The target was type 1 fimbria pilin from Enterobacterales.

Target sequence: MKMDSFFKMSVLAAGMVAGMSANAADTGTLNVTGSLIATSCAVDASSTQEVDMGTLSAASFTEVGAISDKQDIVLNLTDCPVSQTGVMFSANGAADATNNQLLALSADSAATGMGIALYNKGGALIPMHETSAAAPINAETGVATINLEAAAMSTAASVTGGAFNATTTFVLSYN

Starting minibinder, 67 residues: QKLRNVGFLIIPADNDTEKSKRYRKIVREMFEEFLEKYGDQGGPTMEQQDEFEKELEEFMKEFAKEN

The two are predicted to dock like this:
């Protein structure tokens, strides 16, 4: 019977479906039911913010996968959710194009053929975007400490030494 | 202001030039501004953090062009 012009209105109403579930909140906190305040650890100001790798010699990197001396990273966490047993670190910075487990050096770096490896202290490499081992949350104090290490790791047989910077954000997660 | 659920690391090597000091200062300021924006109890989402990392990467490209 009729008219094409009557159908275009019905189509516009369909768009509202896409928005309803998407406004779920925030980083995995959930809400409202039960009332509770989702909490997360505070990163205390005593935590490591800068990791000076010092002077690195290209001669130290004689093969792919060679590493520099490791430098400590300590994250001192307070006000942690005591309902959780552990807290984990994940670095979310740009990965090295050759070895995507490594943090990429920033574009103004003179050094080439390397990236930054992050480790659980005394343990395994933590790939970019993957989680560390869990550090225990003290249920009485809400305190936790995450101990990590950083090293430069070669990605090429020929490394160019020189100054560099690397930067990454990190996020905490809980189990 | 407390940093909740999120932080940052700056990892320099042999880099005490005035340009590099300015780079690290600006990056710290960008991160602090990002945390002010998302500094509620939940912190930034993974997508918001990825978007910020892209912003840092673009900043560094422009910064590297500076003499």
């Amino acid at each position: 019977m009729k008219m094409d012009s009557f159908f275009k209105m019905s189509v516009l109403a369909a768009g509202m479906v896409a928005g309803m579930s998407a406004n779920a909140a925030d980083t995995g906190t959930l809400n409202v039911t039960g009332s509770l305040i989702a909490t997360s650890c505070a990163v205390d100001a005593s935590s490591t913010q800068e990791v000076d790798m010092g002077t690195l010699s290209a001669a130290s990197f004689t093969e792919v996968g060679a590493i520099s001396d490791k430098q400590d990273i300590v994250l001192n966490l307070t006000d942690c959710p005591v309902s959780q047993t552990g807290v984990m670190f994940s670095a979310n910075g740009a990965a090295d194009a050759t070895n995507n487990q490594l943090l990429a050096l920033s574009a103004d770096s003179a050094a080439t053929g390397m990236g930054i490896a992050l480790y659980n202290k005394g343990g395994a490499l933590i790939p970019m975007h993957e989680t560390s081992a869990a550090a225990p949350i003290n249920a009485e104090t809400g305190v936790a400490t995450i101990n990590l290490e950083a090293a430069a790791m070669s990605t090429a047989a020929s490394v160019t030494g020189g100054a560099f910077n690397a930067t990454t954000t990190f996020v905490l997660s809980y189990n | 202001q407390k940093l909740r659920n999120v932080g940052f690391l700056i990892i320099p090597a042999d880099n005490d030039t005035e340009k590099s000091k300015r780079y690290r200062k600006i990056v710290r300021e960008m991160f602090e501004e990002f945390l002010e924006k998302y500094g509620d109890q939940g912190g930034p989402t993974m997508e918001q953090q990825d978007e910020f990392e892209k912003e840092l990467e673009e900043f560094m490209k422009e910064f590297a062009k500076e003499n």

All structures and binding outcomes described here were predicted by computation, not measured.

Mutant R4Y gave a gain in predicted affinity over the starting design. In the binder's N-terminal loop, R4 had hydrogen-bonded to the backbone of target S40, rested on A42 and formed a salt bridge with D79. Y4 lay against target V171, L172 and S173 instead, while binder K2, L3 and N5 lost polar contacts around the old site. The ring's new packing apparently outweighed those losses, and this mutant became the parent sequence.

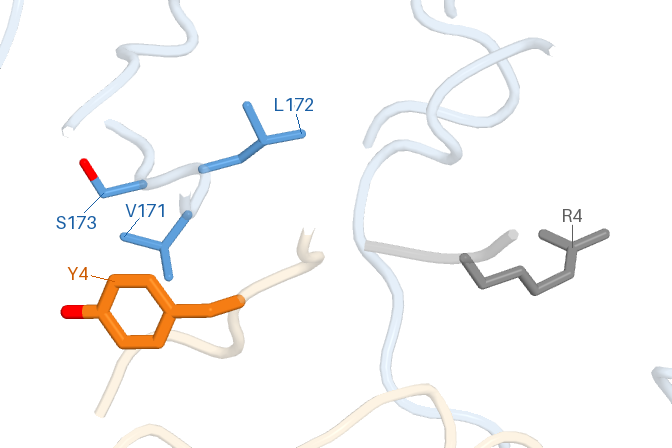
R4Y near target V171, L172 and S173, with the old binder laid onto the new pose, the old side chain in gray, the new one in orange and target residues in blue. Throughout, dashed lines are the polar contacts of just the one model drawn; a bond that most other predictions lack is treated as absent in the text.

N5L was assessed, and the binder was predicted to fall far short of the parent sequence. Binder N5, in the same loop, had touched target C41, hydrogen-bonded to its backbone and paired main chain to main chain with target L172. With leucine, the binder could not be placed reliably. The polar amide probably anchored this loop in a way that a hydrocarbon of similar size could not.

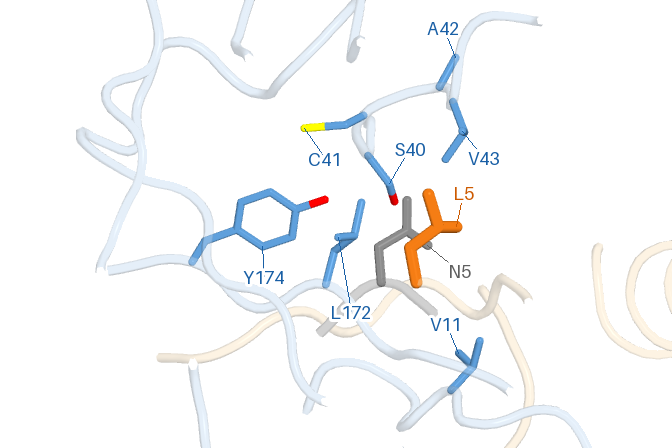
N5L among target S40, C41, A42, V43, L172 and Y174.

With P12I, predicted binding came out about equal to that of the parent sequence. At this position in the binder's strand, both residues lay against target D52 and paired with the backbone of M53. Isoleucine, which has the backbone NH that proline lacks, also bonded to target V51, but binder I11 lost its packing against target A166. P12 was kept.

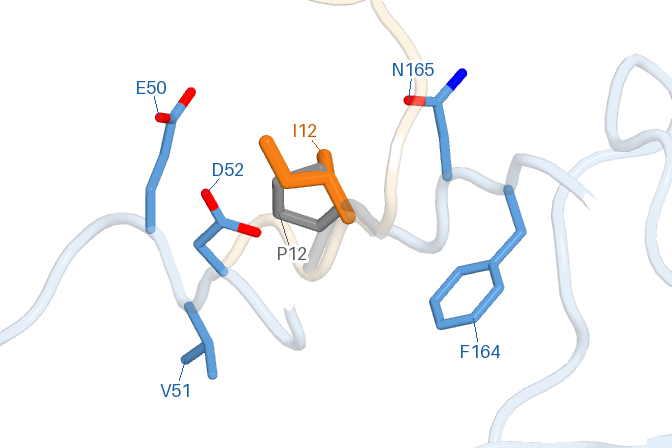
P12I beside target E50, V51, D52, F164 and N165.

Y23F yielded a binder expected to grip the target far more firmly than the parent sequence did. From the binder's first helix, either ring rested on target N165 and T167, so the contacts did not explain the gain. One possibility was that the tyrosine hydroxyl had been partly buried without a good partner. The change was carried forward alongside R4Y.

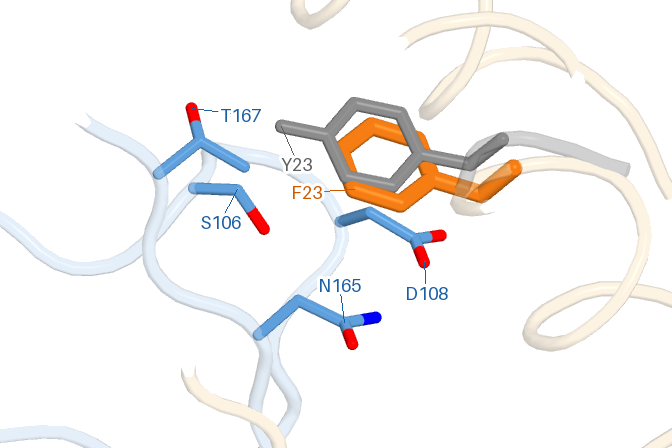
Y23F facing target S106, D108, N165 and T167.

Mutant N15P showed a loss of predicted affinity relative to the parent sequence. In the loop after the binder's strand, N15 had touched target A163 and hydrogen-bonded to the backbone of F164. Proline, which cannot donate a hydrogen bond, lay against target D52 instead, and binder S20 lost its bond to target N165. New packing by binder D14 and F23 seemingly did not compensate, and N15 stayed.

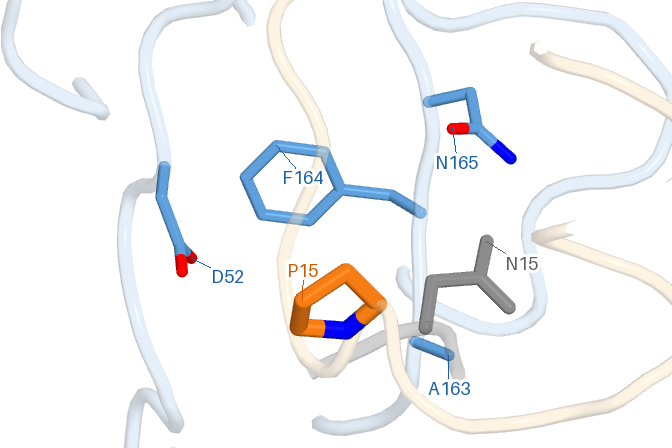
N15P with target D52, A163, F164 and N165.

When I10Y was assessed, the modelled binder underperformed the parent sequence by a wide margin. In the middle of the binder's strand, I10 had fitted against target T48, E50 and T167 while its backbone paired with target Q49 and V51. The tyrosine mutant had no dependable bound structure. A compact, beta-branched side chain likely suited this spot between target strands better than a long aromatic one.

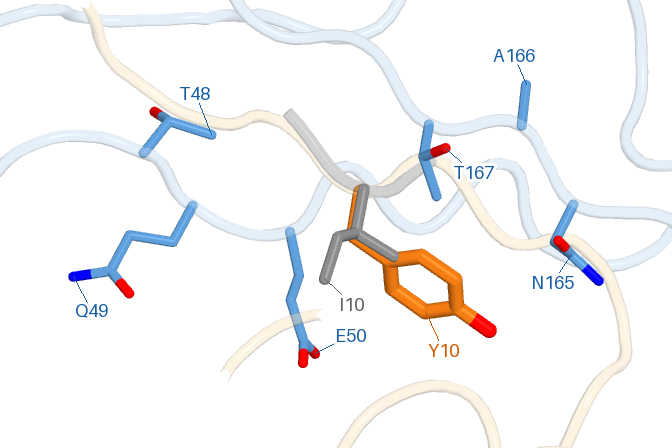
I10Y amid target T48, Q49, E50 and T167.

With D14Y, computed binding was much weaker than for the parent sequence. This binder loop residue kept both its backbone hydrogen bond to target G54 and its contact with T55, but the binder shifted on the target. The local contacts did not account for the loss, although replacing a small acid with a bulky ring may have disturbed how the loop sat.

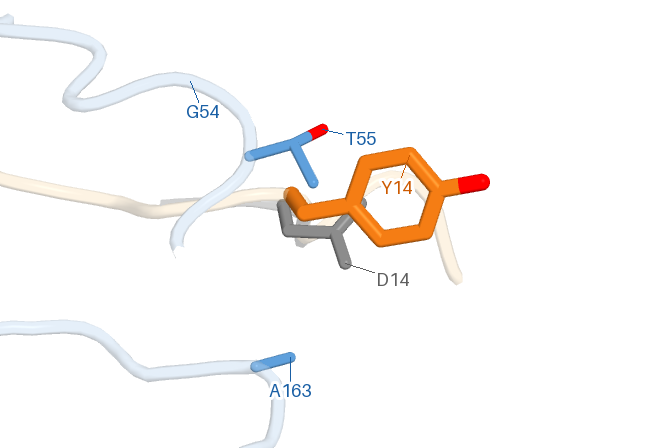
D14Y next to target G54, T55 and A163.

F8Y produced a binder predicted to hold the target less firmly than the parent sequence did. In the binder's strand, F8 had paired with the backbone of target S47 and Q49 and nestled against T48, T167, T168 and T169. Y8 only touched and hydrogen-bonded to target Q49, while binder V27 and F31 took over part of the vacated surface. The added hydroxyl probably fitted poorly where the ring had sat, and the change was dropped.

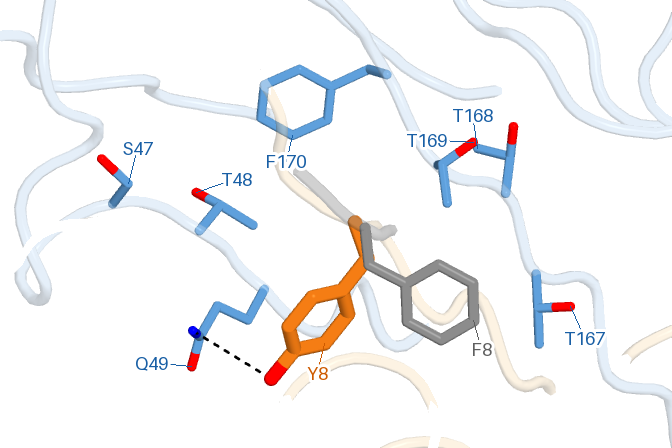
F8Y with target S47 to Q49 and T167 to F170.

Mutant M60S brought a gain in predicted affinity over the parent sequence. M60, in the binder's second helix, had leaned on target S106, whereas serine only grazed the target loop from S106 to D108. Binder F23 gained contact with target D108 and lost it with T167. Removing a long side chain may have let the helices settle better against that loop. M60S joined the parent sequence.

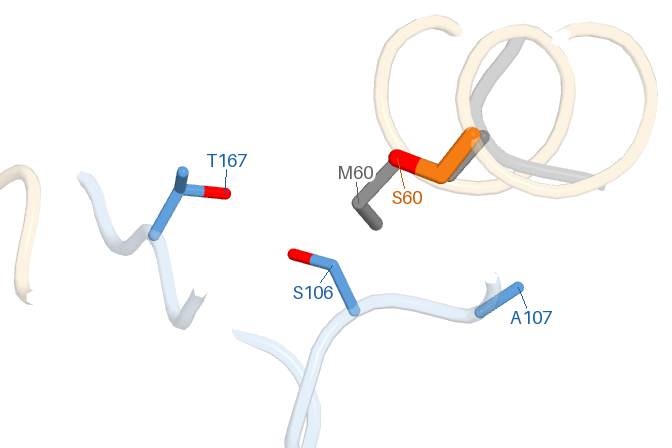
M60S near target S106, A107 and T167.

On assessment, F23V was predicted to perform far worse than the parent sequence. The ring of binder F23 had covered target S106, D108 and N165, but valine scarcely reached the last two. Binder F8 also lost its backbone pairing with target S47 and Q49. Taken with Y23F, this suggested that the site needed a large side chain without a polar tip, and valine's poor fit in helices may have added to the cost.

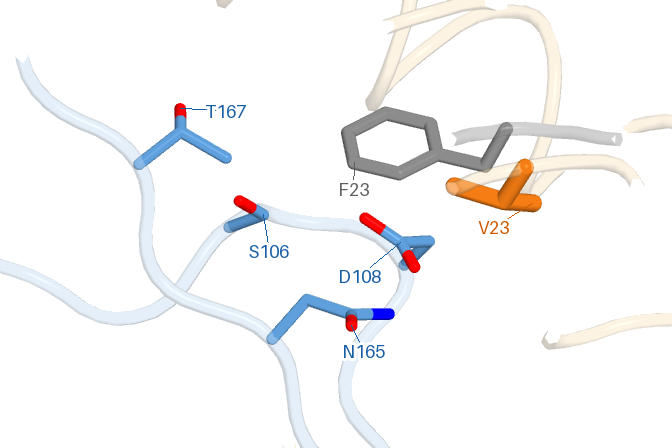
F23V opposite target S106, D108, N165 and T167.

With P12N, modelled binding was roughly level with that of the parent sequence. Asparagine gave up proline's packing against target E50 and D52, kept the backbone bond to M53, and added hydrogen bonding to V51 and contact with N165. Binder I11 gained packing, while binder R24 lost its salt bridge to target E50. As with isoleucine here, the trades appeared to cancel, and proline remained.

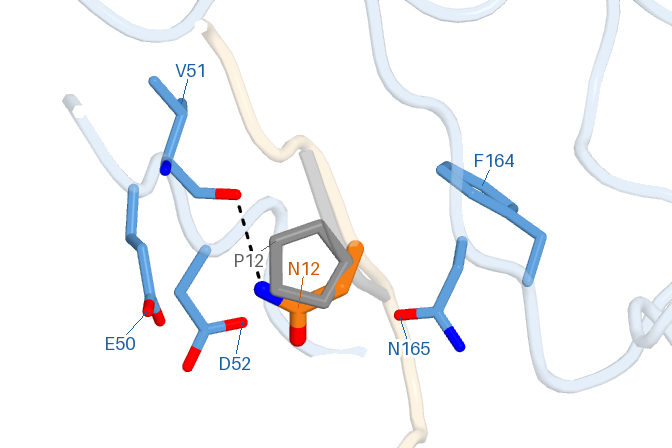
P12N alongside target E50, V51, D52, F164 and N165.

F52I gave a binder with a far looser predicted grip than that of the parent sequence. From the second helix, binder F52 had pressed on target T169, which isoleucine hardly reached. Binder F8 again lost its backbone pairing, though I11 gained contacts. The large ring may have both covered target T169 and braced the binder's strand.

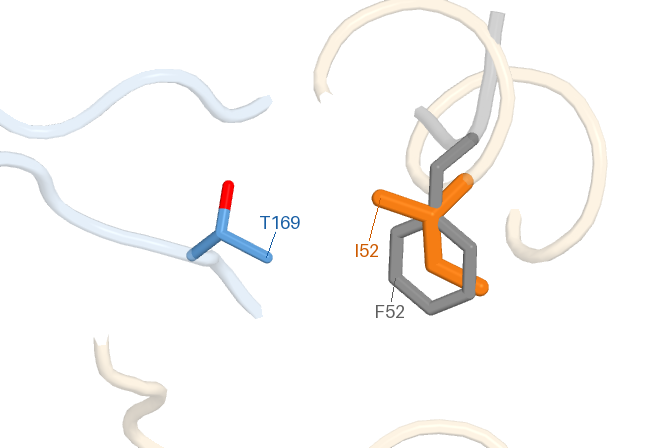
F52I and target T169.

Mutant L9D showed a large loss of predicted affinity against the parent sequence. L9 had reached from the binder's strand to the hydrophobic target residues I73, F89 and F170, and also touched target Q49 and T168. No trustworthy placement emerged for the aspartate mutant, most likely because burying a charge among nonpolar side chains is costly.

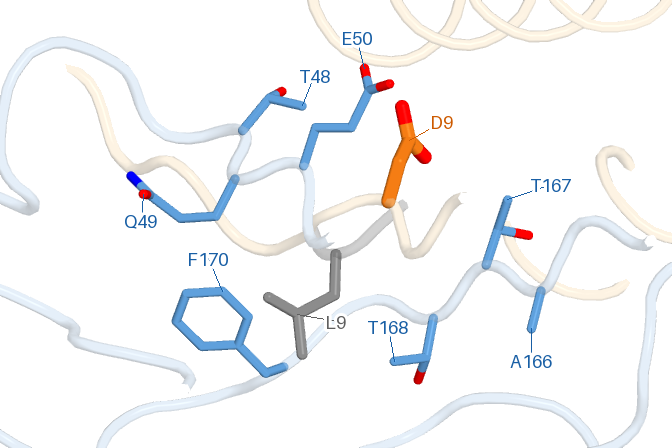
L9D laid onto the earlier design's pose, with target T48, Q49, T168 and F170.

Q49I was assessed, and the binder was predicted to outperform the parent sequence. Binder Q49, in the second helix, had only brushed target N92 and V171, whereas isoleucine sat against N92. Binder V6 gained packing with target T169 and V171, and binder N15 bonded to target N165, although other contacts went, including the backbone bond from binder N5 to target L172. Closer nonpolar packing plausibly explained the gain, and the change was carried forward.

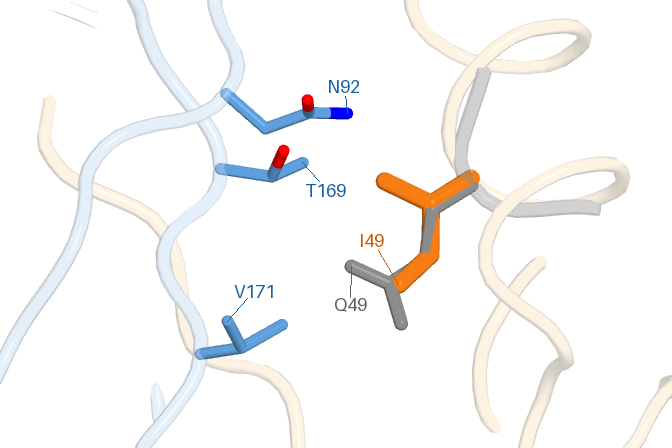
Binder change Q49I near target N92, T169 and V171.

With L9V, predicted binding came out much the same as for the parent sequence. Valine kept the backbone bond to target T168 and the contact with F170 but no longer reached I73 or F89. Binder I11 picked up target V51, and binder F8 lost its backbone pairing. Set beside L9D, this implied that nonpolar character mattered more here than full reach. L9 was retained.

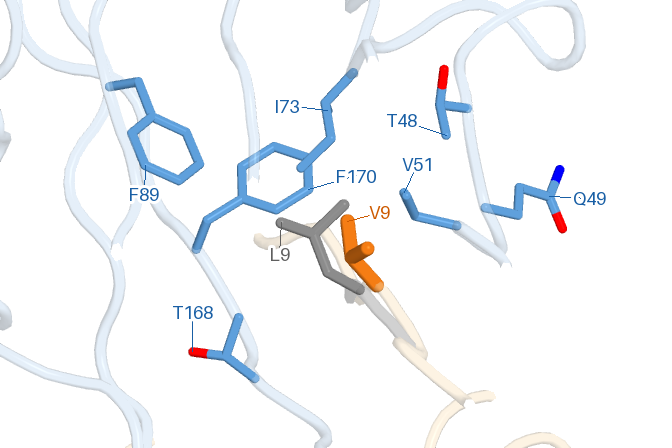
L9V among target V51, I73, F89, T168 and F170.

F8L yielded a binder expected to grip about as firmly as the parent sequence. Leucine preserved the backbone pairing with target S47 and Q49 and the packing against T48 and T169, giving up T167 and T168. An aromatic ring thus seemed unnecessary: nonpolar leucine could occupy the site that tyrosine had left. The change was not adopted.

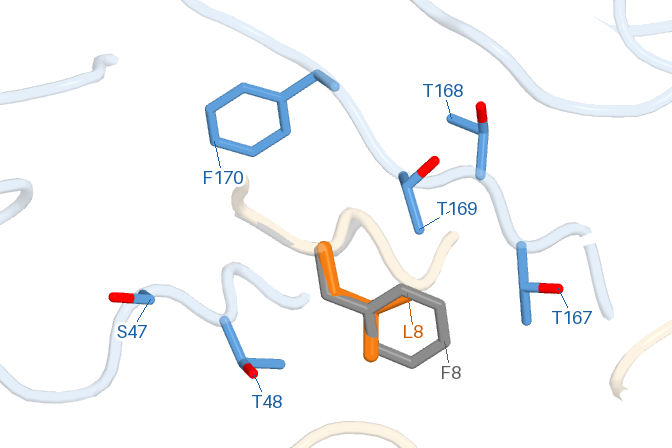
F8L with target S47, T48 and T167 to F170.

The best design overall was R4Y+Y23F+Q49I+M60S. It was predicted to bind far better than the starting design, and its interface was modelled with confidence.

Final sequence: QKLYNVGFLIIPADNDTEKSKRFRKIVREMFEEFLEKYGDQGGPTMEQIDEFEKELEEFSKEFAKEN

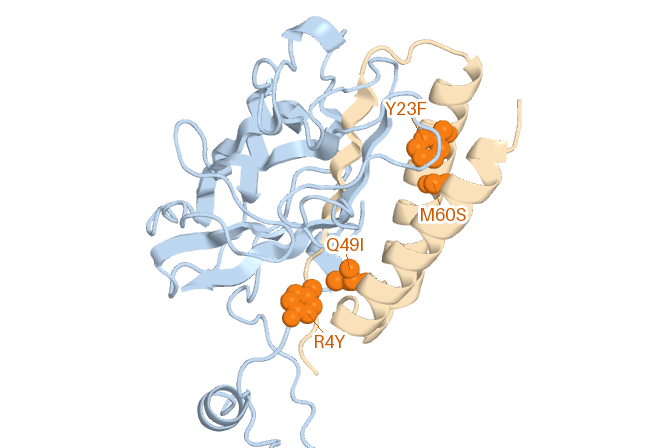
The whole final complex, with the target in pale blue, the binder in pale orange and the side chains of R4Y+Y23F+Q49I+M60S as orange spheres.

For this target, the predictions favored a binder strand, residues 6 to 13, that paired its backbone with target S47 to M53 on one side and F164 to F170 on the other. Along that strand they favored nonpolar side chains: phenylalanine or leucine at 8, leucine or valine at 9 and isoleucine at 10. Position 12 accepted proline, isoleucine or asparagine. In the flanking binder loops, the preferred residues were tyrosine at 4, against target V171, hydrogen-bonding asparagines at 5 and 15, and aspartate at 14.

On the binder's helices, the predictions favored phenylalanine at 23 and 52, over target N165 and T169 respectively, nonpolar isoleucine at 49 beside target N92, and a small serine at 60. They argued against a charge at binder position 9, tyrosine at 8, 10, 14 or 23, leucine at 5, proline at 15, and smaller branched side chains in place of the rings at 23 and 52.